The target is RuvA from Bacillota, a subunit of the complex that drives Holliday junction branch migration. The site is a largely helical surface mixing exposed hydrophobic side chains with charged ones, and the binder is a 121-residue nanobody.

Target sequence: MIEFIIGDIVDIKEDFTIIQNNNIGYKVFSSSNSLRNLEIGKKNQMIYTQLNVREDGLFLFGFITEEEMEMFNLLLRVSKIGPKIGIGILSALNPNQLKLAIMNKDIFTLCKAPGIGKKTAERIVLELKDRIDINIELEIENINSINNGHDEAIEALISLGYSRFEVERSIRNLDVENMEVEEIIRNALKKLSKN

Starting nanobody: QVQLVESGGGLVQAGGSLRLSCAASGFTISNYLVWWYRQAPGKEREWVAAILVNGRFIWYADSVKGRFTISRDNAKNTVYLQMNSLKPEDTAVYYCNVIFARGGYPVEEYWGQGTQVTVSA

Predicted starting complex, target first:
């Protein structure tokens, strides 16, 4: 739902920042590593976000890099690791340190994170070691389709940063055989901007 | 601030050539989708040509294929429309348009003020 926020950094606290976009201040919880790299008064800062919807509220978690966001999402797949503990782990270990600790089965280093005991650290290693490798390989294999006339419009929209799935959904009801490429792209962008 | 300025229009005889320029400031034009449109008096605005992603994608309306060429100069942050073999039907105000569309960002659109092209018989 909310994939990122671009705005001005208004405030930085111990475990969150406030980023202002169009006169709205968003409270974004982040790791201390991410918060350390923010500056109050910075303009046009981009923060990748993960919206967490719970019965007790809406929580926005934010990351300066996609790599940190990806590690956060992987951590949340481990049972007994919720967003607060996940942020705590990333505050104790940056993404590279965390990946190395997982790959090397380094229980001692994982236990440096607050709230992480030996059993939880062992669960992290067990559940994530192979998932990290699988996720990396899937991103590499996304390629090679045979091009035809409408594939140029699709590829152009993908080059603008939209996923293939959302692009294909945006054009599936269009009579593309009777439309100029300009019409195809503008209609697709209209639908993509509403989502 | 984002700004687009068209130039290079004028009066030319049929069969002649003009080169239009769309100079951009406030952003790097080669990263975005740039359109040329034209509007003749009493008619709806119509699409002419497009260029995207450093020229990886270039398209033309059927009415101008083979006569018009879109290009860019990254050093000058400018997109060009080379118009050859001009016809009286090409008479219009020509507009440059940029769409800021990237996944994860809002879609925004900007137009220039236009440049007049008049092709005499």
């Amino acid at each position: 739902m909310i994939e990122f926020i671009i705005g001005d950094i208004v405030d930085i606290k111990e475990d969150f920042t406030i980023i202002q976009n169009n006169n709205i201040g968003y409270k974004v919880f982040s790791s201390s590593n991410s918060l350390r790299n923010l500056e109050i008064g910075k303009k046009n800062q981009m923060i990748y976000t993960q919206l967490n919807v719970r019965e007790d509220g809406l929580f926005l978690f934010g990351f300066i890099t996609e790599e940190e966001m990806e590690m956060f999402n992987l951590l949340l797949r481990v049972s007994k690791i919720g967003p607060k503990i996940g942020i705590g782990i990333l505050s104790a270990l940056n993404p590279n340190q965390l990946k190395l600790a997982i790959m090397n089965k380094d229980i001692f280093t994982l236990c440096k994170a607050p709230g992480i005991g030996k059993k939880t650290a062992e669960r992290i290693v067990l559940e994530l070691k192979d998932r990290i490798d699988i996720n990396i390989e899937l991103e590499i294999e996304n390629i090679n389709s045979i091009n035809n006339g409408h594939d140029e419009a699709i590829e152009a929209l993908i080059s603008l940063g939209y996923s293939r799935f959302e692009v294909e959904r945006s054009i599936r009801n269009l009579d593309v055989e009777n439309m100029e490429v300009e019409e195809i792209i503008r209609n697709a962008l209209k639908k993509l901007s509403k989502n | 601030q984002v700004q687009l300025v068209e130039s290079g229009g004028g009066l030319v005889q049929a069969g002649g050539s003009l080169r239009l320029s769309c100079a951009a400031s406030g952003f790097t034009i080669s990263n975005y989708l740039v359109w040329w449109y034209r509007q003749a008096p009493g008619k709806e605005r119509e699409w002419v040509a497009a260029i995207l992603v450093n020229g990886r994608f270039i398209w033309y309306a059927d009415s101008v294929k083979g006569r018009f060429t879109i290009s860019r100069d990254n050093a000058k942050n400018t997109v060009y429309l080379q118009m050859n073999s001009l016809k009286p039907e090409d008479t219009a105000v020509y507009y440059c348009n940029v769409i800021f569309a990237r996944g994860g960002y809002p879609v925004e659109e900007y137009w220039g003020q236009g440049t007049q092209v008049t092709v005499s018989a």

Numbering is sequential along each chain, not by an antibody scheme. Every structure and binding effect here is computed rather than measured.

At the start, the binder's W35, Y37 and W47 gather around target E182, while L52, F57 and W59 cover the target helix from E152 to L160. Binder Y37, N97 and E109 make polar contacts with target R186. Each step modifies the parent sequence, meaning the best design up to that point.

## Step 1: Y105F and V107G

The predicted consequence of Y105F with V107G is weakened binding. In CDR3, F105 settles against target L93, T109 and K112, where the tyrosine had no steady partner, but G107 gives up the valine's contact with target S193. That loss, or glycine's added flexibility, may outweigh the gain.

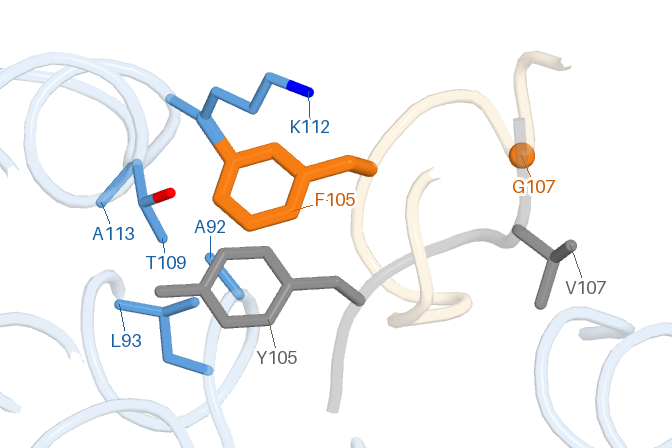
Y105F and V107G near target L93, T109 and K112, with the old binder overlaid on the new pose (old side chains gray, new orange, target blue). Dashes in these pictures mark polar contacts in a single prediction; a bond that most other predictions lack is treated as absent in the text.

## Step 2: L33V and F57M

L33V and F57M, placed in the parent sequence, shift predicted binding unfavorably. Position 33 in CDR1 remains marginal, and M57 in CDR2 adds target E152 to the phenylalanine's partners, E155 and A156. The cost may lie in the framework, where binder Y37 loses target E182 and binder W47 loses target E180.

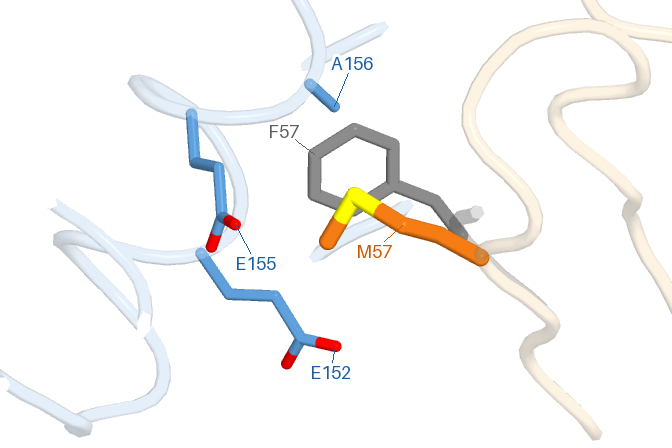
F57M beside target E152, E155 and A156, with the old binder overlaid on the new pose.

## Step 3: R102A and V107T

Here's what R102A and V107T do to this binder: they raise predicted affinity. R102 lay against target L160, whereas A102 only grazes the region around target A92, and T107 has just a light hold on target S193. However, binder F100 now meets target K112, and the G103 backbone hydrogen-bonds to target Q97. Removing the long arginine plausibly lets CDR3 settle better. Both swaps carry forward.

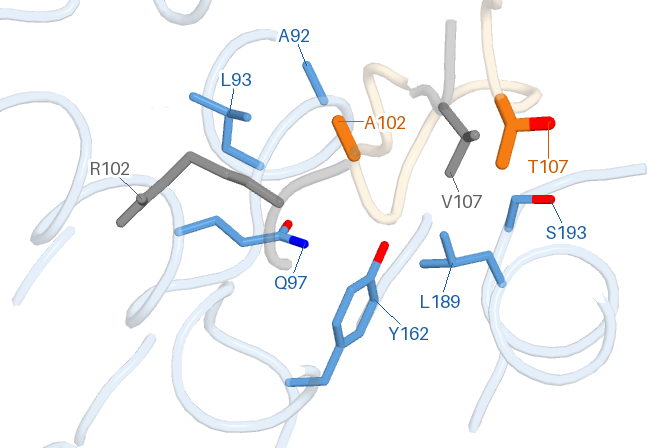
R102A and V107T near target A92, Y162, L189 and S193, with the old binder overlaid on the new pose.

## Step 4: N31S, Y32I and P106I

With N31S, Y32I and P106I, predicted binding weakens. Binder positions 31 and 106 make only glancing contacts before and after. In CDR1, though, Y32 hydrogen-bonded to target D106 and T109, which an isoleucine side chain cannot do. Binder Y105 also lets go of target A92 and K112, so either loss could matter.

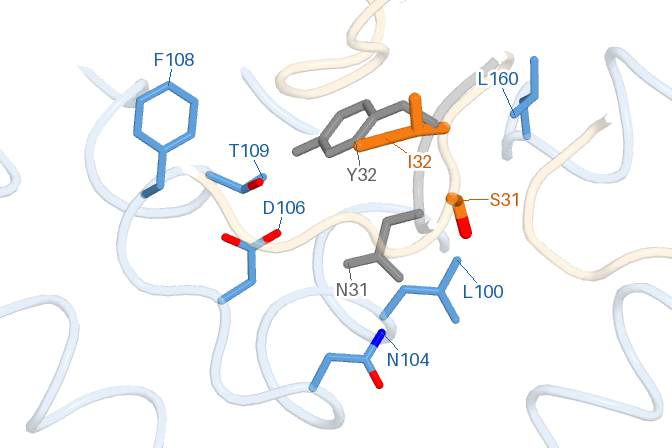
N31S and Y32I near target N104, D106, F108 and T109.

## Step 5: G26S and E109P

G26S and E109P shift the prediction sharply against binding. The variant cannot be placed reliably, so there are no new contacts to read. In the parent sequence, G26 skims target F108, and E109 forms a salt bridge with target R186. Proline removes that charge and constrains the CDR3 backbone, making it the likelier, though unproven, cause.

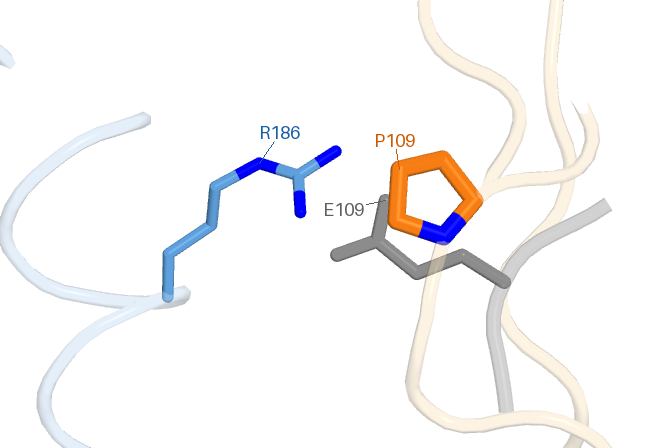
E109P opposite target R186, with the variant overlaid on the earlier design's pose.

## Step 6: G103F and Y105L

G103F and Y105L raise the computed affinity. F103 keeps the backbone hydrogen bond to target Q97 and lays its ring against target N33, R36 and N94, a surface glycine could not reach. L105 loses the tyrosine's hydrogen bond to the target K112 backbone, but still touches target A92 and K112 and keeps a backbone bond to target K194. The extra buried surface is a reasonable explanation, and both swaps stay.

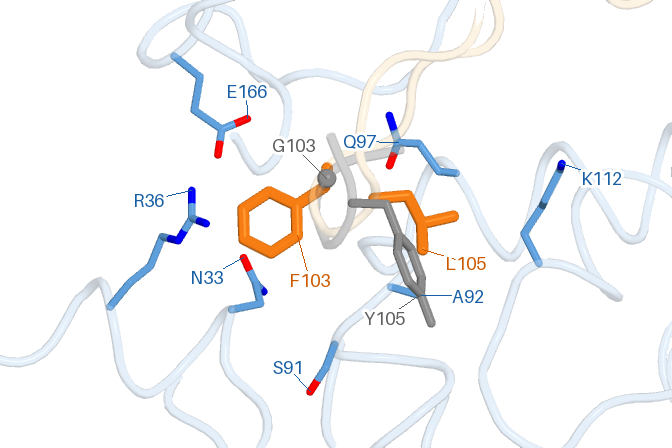
G103F and Y105L among target N33, R36, A92, Q97 and K112.

## Step 7: I29V, L33I and I99L

The modelled consequence of I29V, L33I and I99L is strengthened binding. Position 29 has no steady target contact either way, and position 33 loosens its hold on target I185. In CDR3, L99 reaches target L189 as well as R186, and binder T107 now rests against target K190. A closer fit along this helix may be responsible. All three swaps enter the parent sequence.

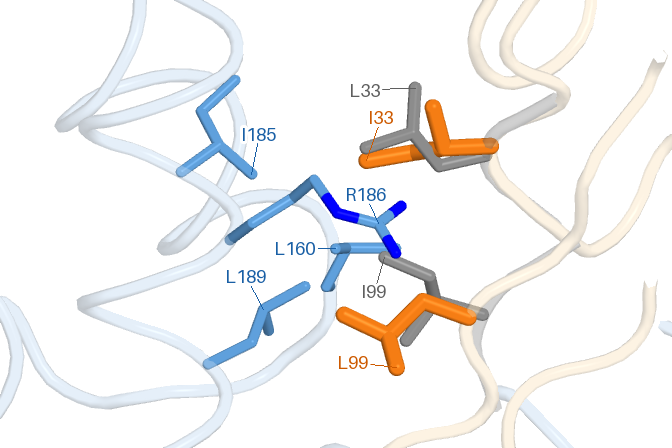
I99L and L33I facing target L160, I185, R186 and L189.

## Step 8: V53N and N54Q

V53N and N54Q leave predicted binding about where it was. Neither CDR2 position engages the target steadily before or after, which probably explains the tolerance. The parent sequence stays as it is.

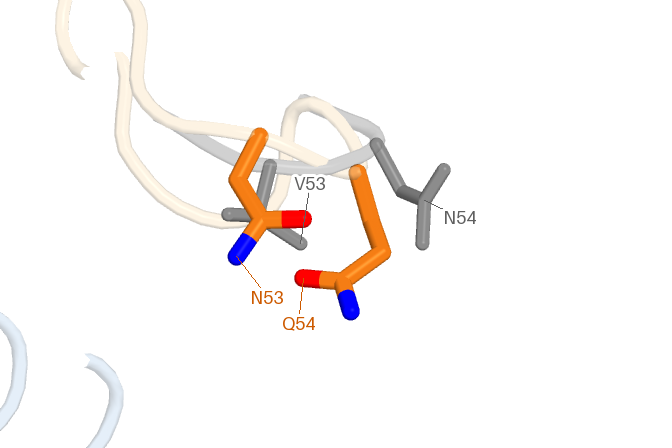
V53N and N54Q, with no target residue close enough to draw.

## Step 9: A102Y and L105T

A102Y and L105T lower the expected affinity. Y102 turns the alanine's light touches into real contacts with target L93, T109 and K112, including a hydrogen bond to T109. But binder F100 loses target T109 and K112, and the shorter T105 also loses target K112. The tyrosine seems to compete for a surface that was already well covered.

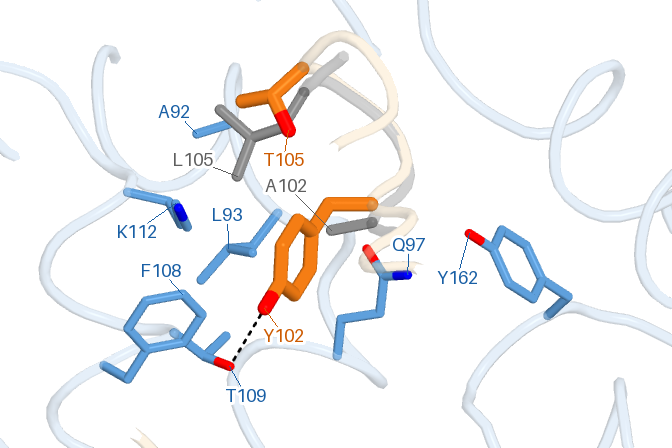
A102Y and L105T near target A92, L93, T109 and K112.

## Step 10: F27Y and T107N

The predicted consequence of F27Y with T107N is much weaker binding. Y27 loses the phenylalanine's contact with target F108, and N107 only brushes target K190, where threonine sat firmly. The pose moves, pulling binder V2 off target F108 and breaking binder Y32's hydrogen bonds. An added hydroxyl may fit poorly in this aromatic cluster, though the two swaps cannot be separated.

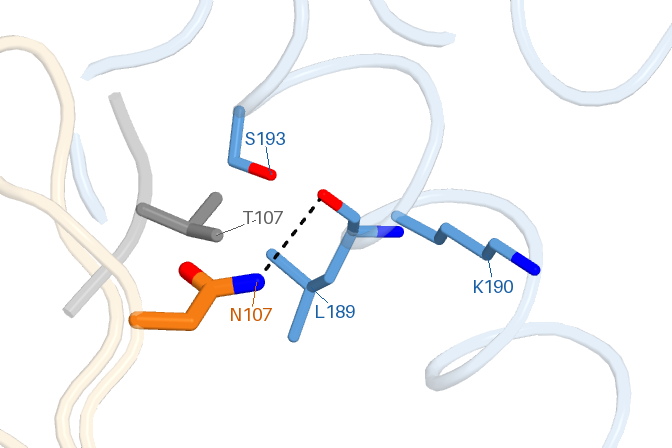
T107N near target L189, K190 and S193.

## Step 11: G26A, R56L and N97M

G26A, R56L and N97M shift computed binding very unfavorably. A26 loses a faint contact with target F108, and position 56 in CDR2 trades target L138 for I140. At the base of CDR3, M97 gives up the asparagine's hydrogen bond to target R186. Leaving that arginine less well paired is a plausible cost, but the contacts do not fully explain so large a drop.

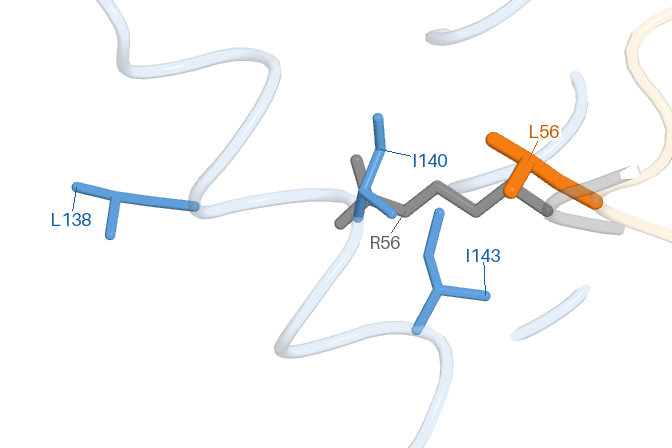
R56L beside target L138, I140 and I143.

## Step 12: F27L, L99V and F100Y

F27L, L99V and F100Y greatly lower predicted affinity. L27 no longer holds target F108, and the shorter V99 hardly reaches target R186 and L189. Y100 largely leaves the phenylalanine's seat on target F108, T109 and K112. The pose shifts, and binder V2 and Y32 lose contacts too, suggesting that the residues around target F108 support one another.

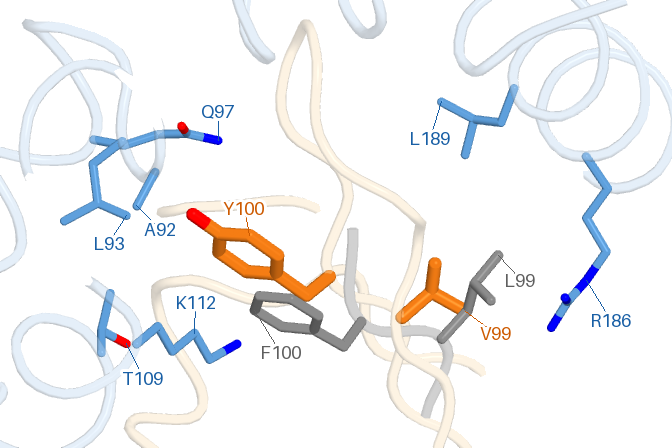
F100Y and L99V near target T109, K112, R186 and L189.

## Step 13: I33S and Y110Q

With I33S and Y110Q, modelled binding is far weaker. I33 had only slight contact with target L160 and I185, and serine has none that persists. At the end of CDR3, Y110 put its ring against target F108 and hydrogen-bonded to target K112, and glutamine does neither. Binder L52 and F100 also lose contacts, so both original side chains may brace their neighbors.

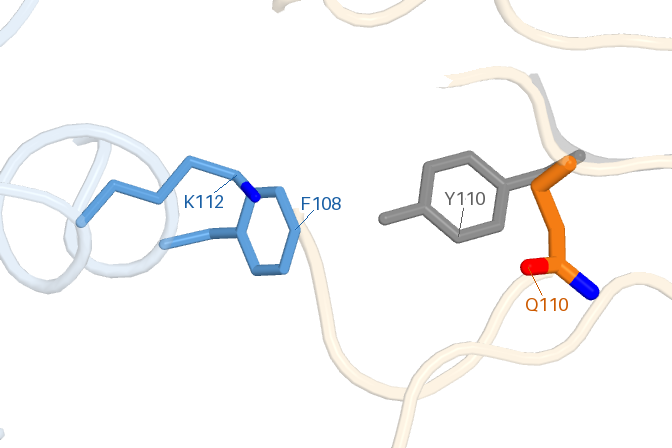
Y110Q beside target F108 and K112.

## Step 14: L52G, L99I and F103G

L52G, L99I and F103G move predicted binding in the unfavorable direction. I99 still reaches target R186 and L189. The glycines, however, vacate two patches: target A156 and L160 under L52, and target N33, R36 and N94 under F103. A new backbone bond from G103 to target K194 apparently cannot make up for them.

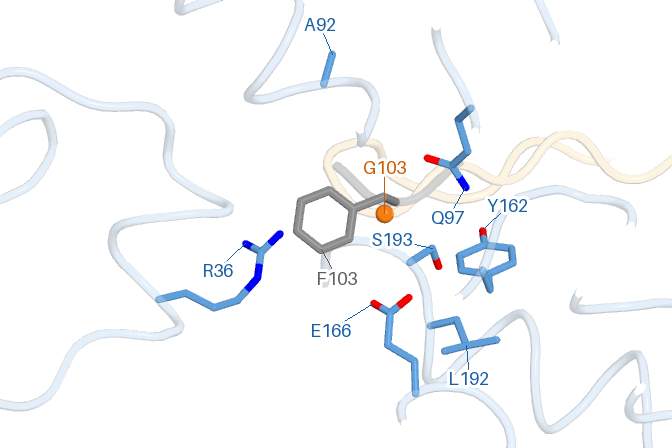
F103G near target R36, A92, Q97 and S193.

## Step 15: F100I and P106E

F100I and P106E lower the computed affinity. I100 retains target F108 but loses the ring's contacts with target T109 and K112, and binder Y110 loses its hydrogen bond to that lysine. E106, like the proline, merely grazes target K194 and forms no salt bridge. Isoleucine seems to supply the hydrophobicity without the reach.

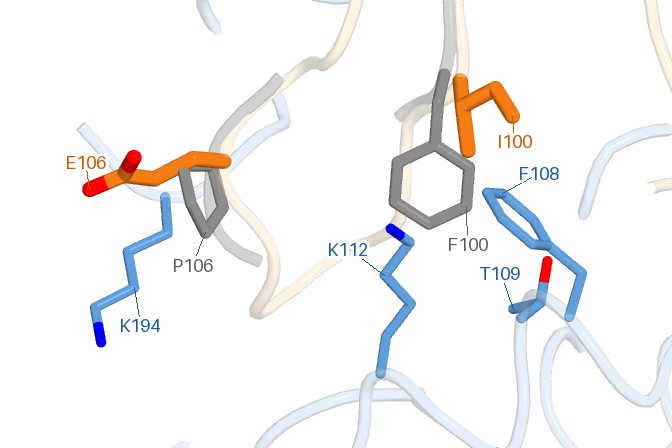
F100I and P106E near target F108, T109, K112 and K194.

## Step 16: F100Q and G104Y

The expected consequence of F100Q with G104Y is severely weakened binding. Neither new residue engages the target steadily, so F100's contacts disappear along with G104's backbone hydrogen bond to target A92. The pose changes, and binder V2 and F27 leave target F108. Glutamine probably suits that hydrophobic patch poorly, and tyrosine may disrupt a turn that relies on glycine.

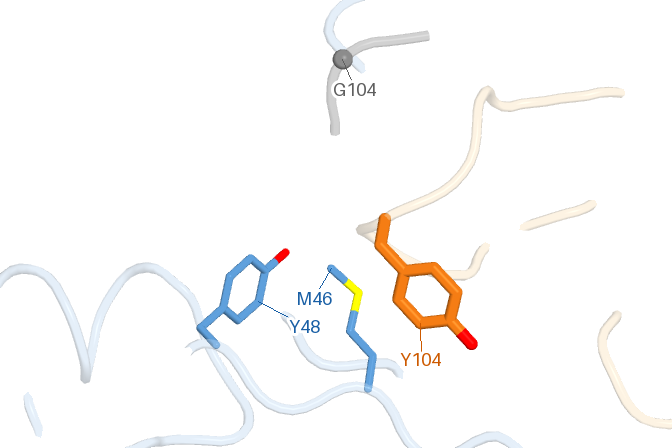
G104Y with target M46 and Y48, with the old binder overlaid on the new pose.

## What the target wants

The best design comes from step 7 and carries I29V, L33I, I99L, R102A, G103F, Y105L and V107T. It is predicted to bind far better than the start, with a confidently modelled interface.

Final nanobody: QVQLVESGGGLVQAGGSLRLSCAASGFTVSNYIVWWYRQAPGKEREWVAAILVNGRFIWYADSVKGRFTISRDNAKNTVYLQMNSLKPEDTAVYYCNVLFAAFGLPTEEYWGQGTQVTVSA

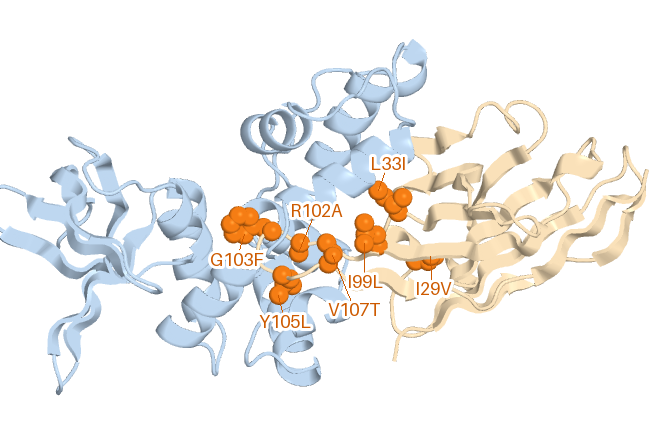
The final complex, with the target pale blue, the binder pale orange and side chains that differ from the start as orange spheres.

Since swaps always came in groups, individual roles are inferred. The predictions favor an aromatic cluster around target F108, T109 and K112, built from binder F27, Y32, F100 and Y110. Every variant that altered one of these fared worse, even with phenylalanine changed only to tyrosine.

They also favor polar partners for target R186, supplied by binder Y37, N97 and E109. Around these, binder W35, W47, L52, F57, W59 and L99 give hydrophobic cover to the helices bearing target A156, L160, I185 and L189.

At the CDR3 tip, the favored pattern is a small residue at 102, phenylalanine at 103, glycine at 104, leucine at 105 and threonine at 107, while binder positions 53 and 54 appear tolerant. The changes to avoid are those that strip partners from target R186, thin the aromatic cluster, or add bulk that gains contacts by displacing a well-seated neighbor.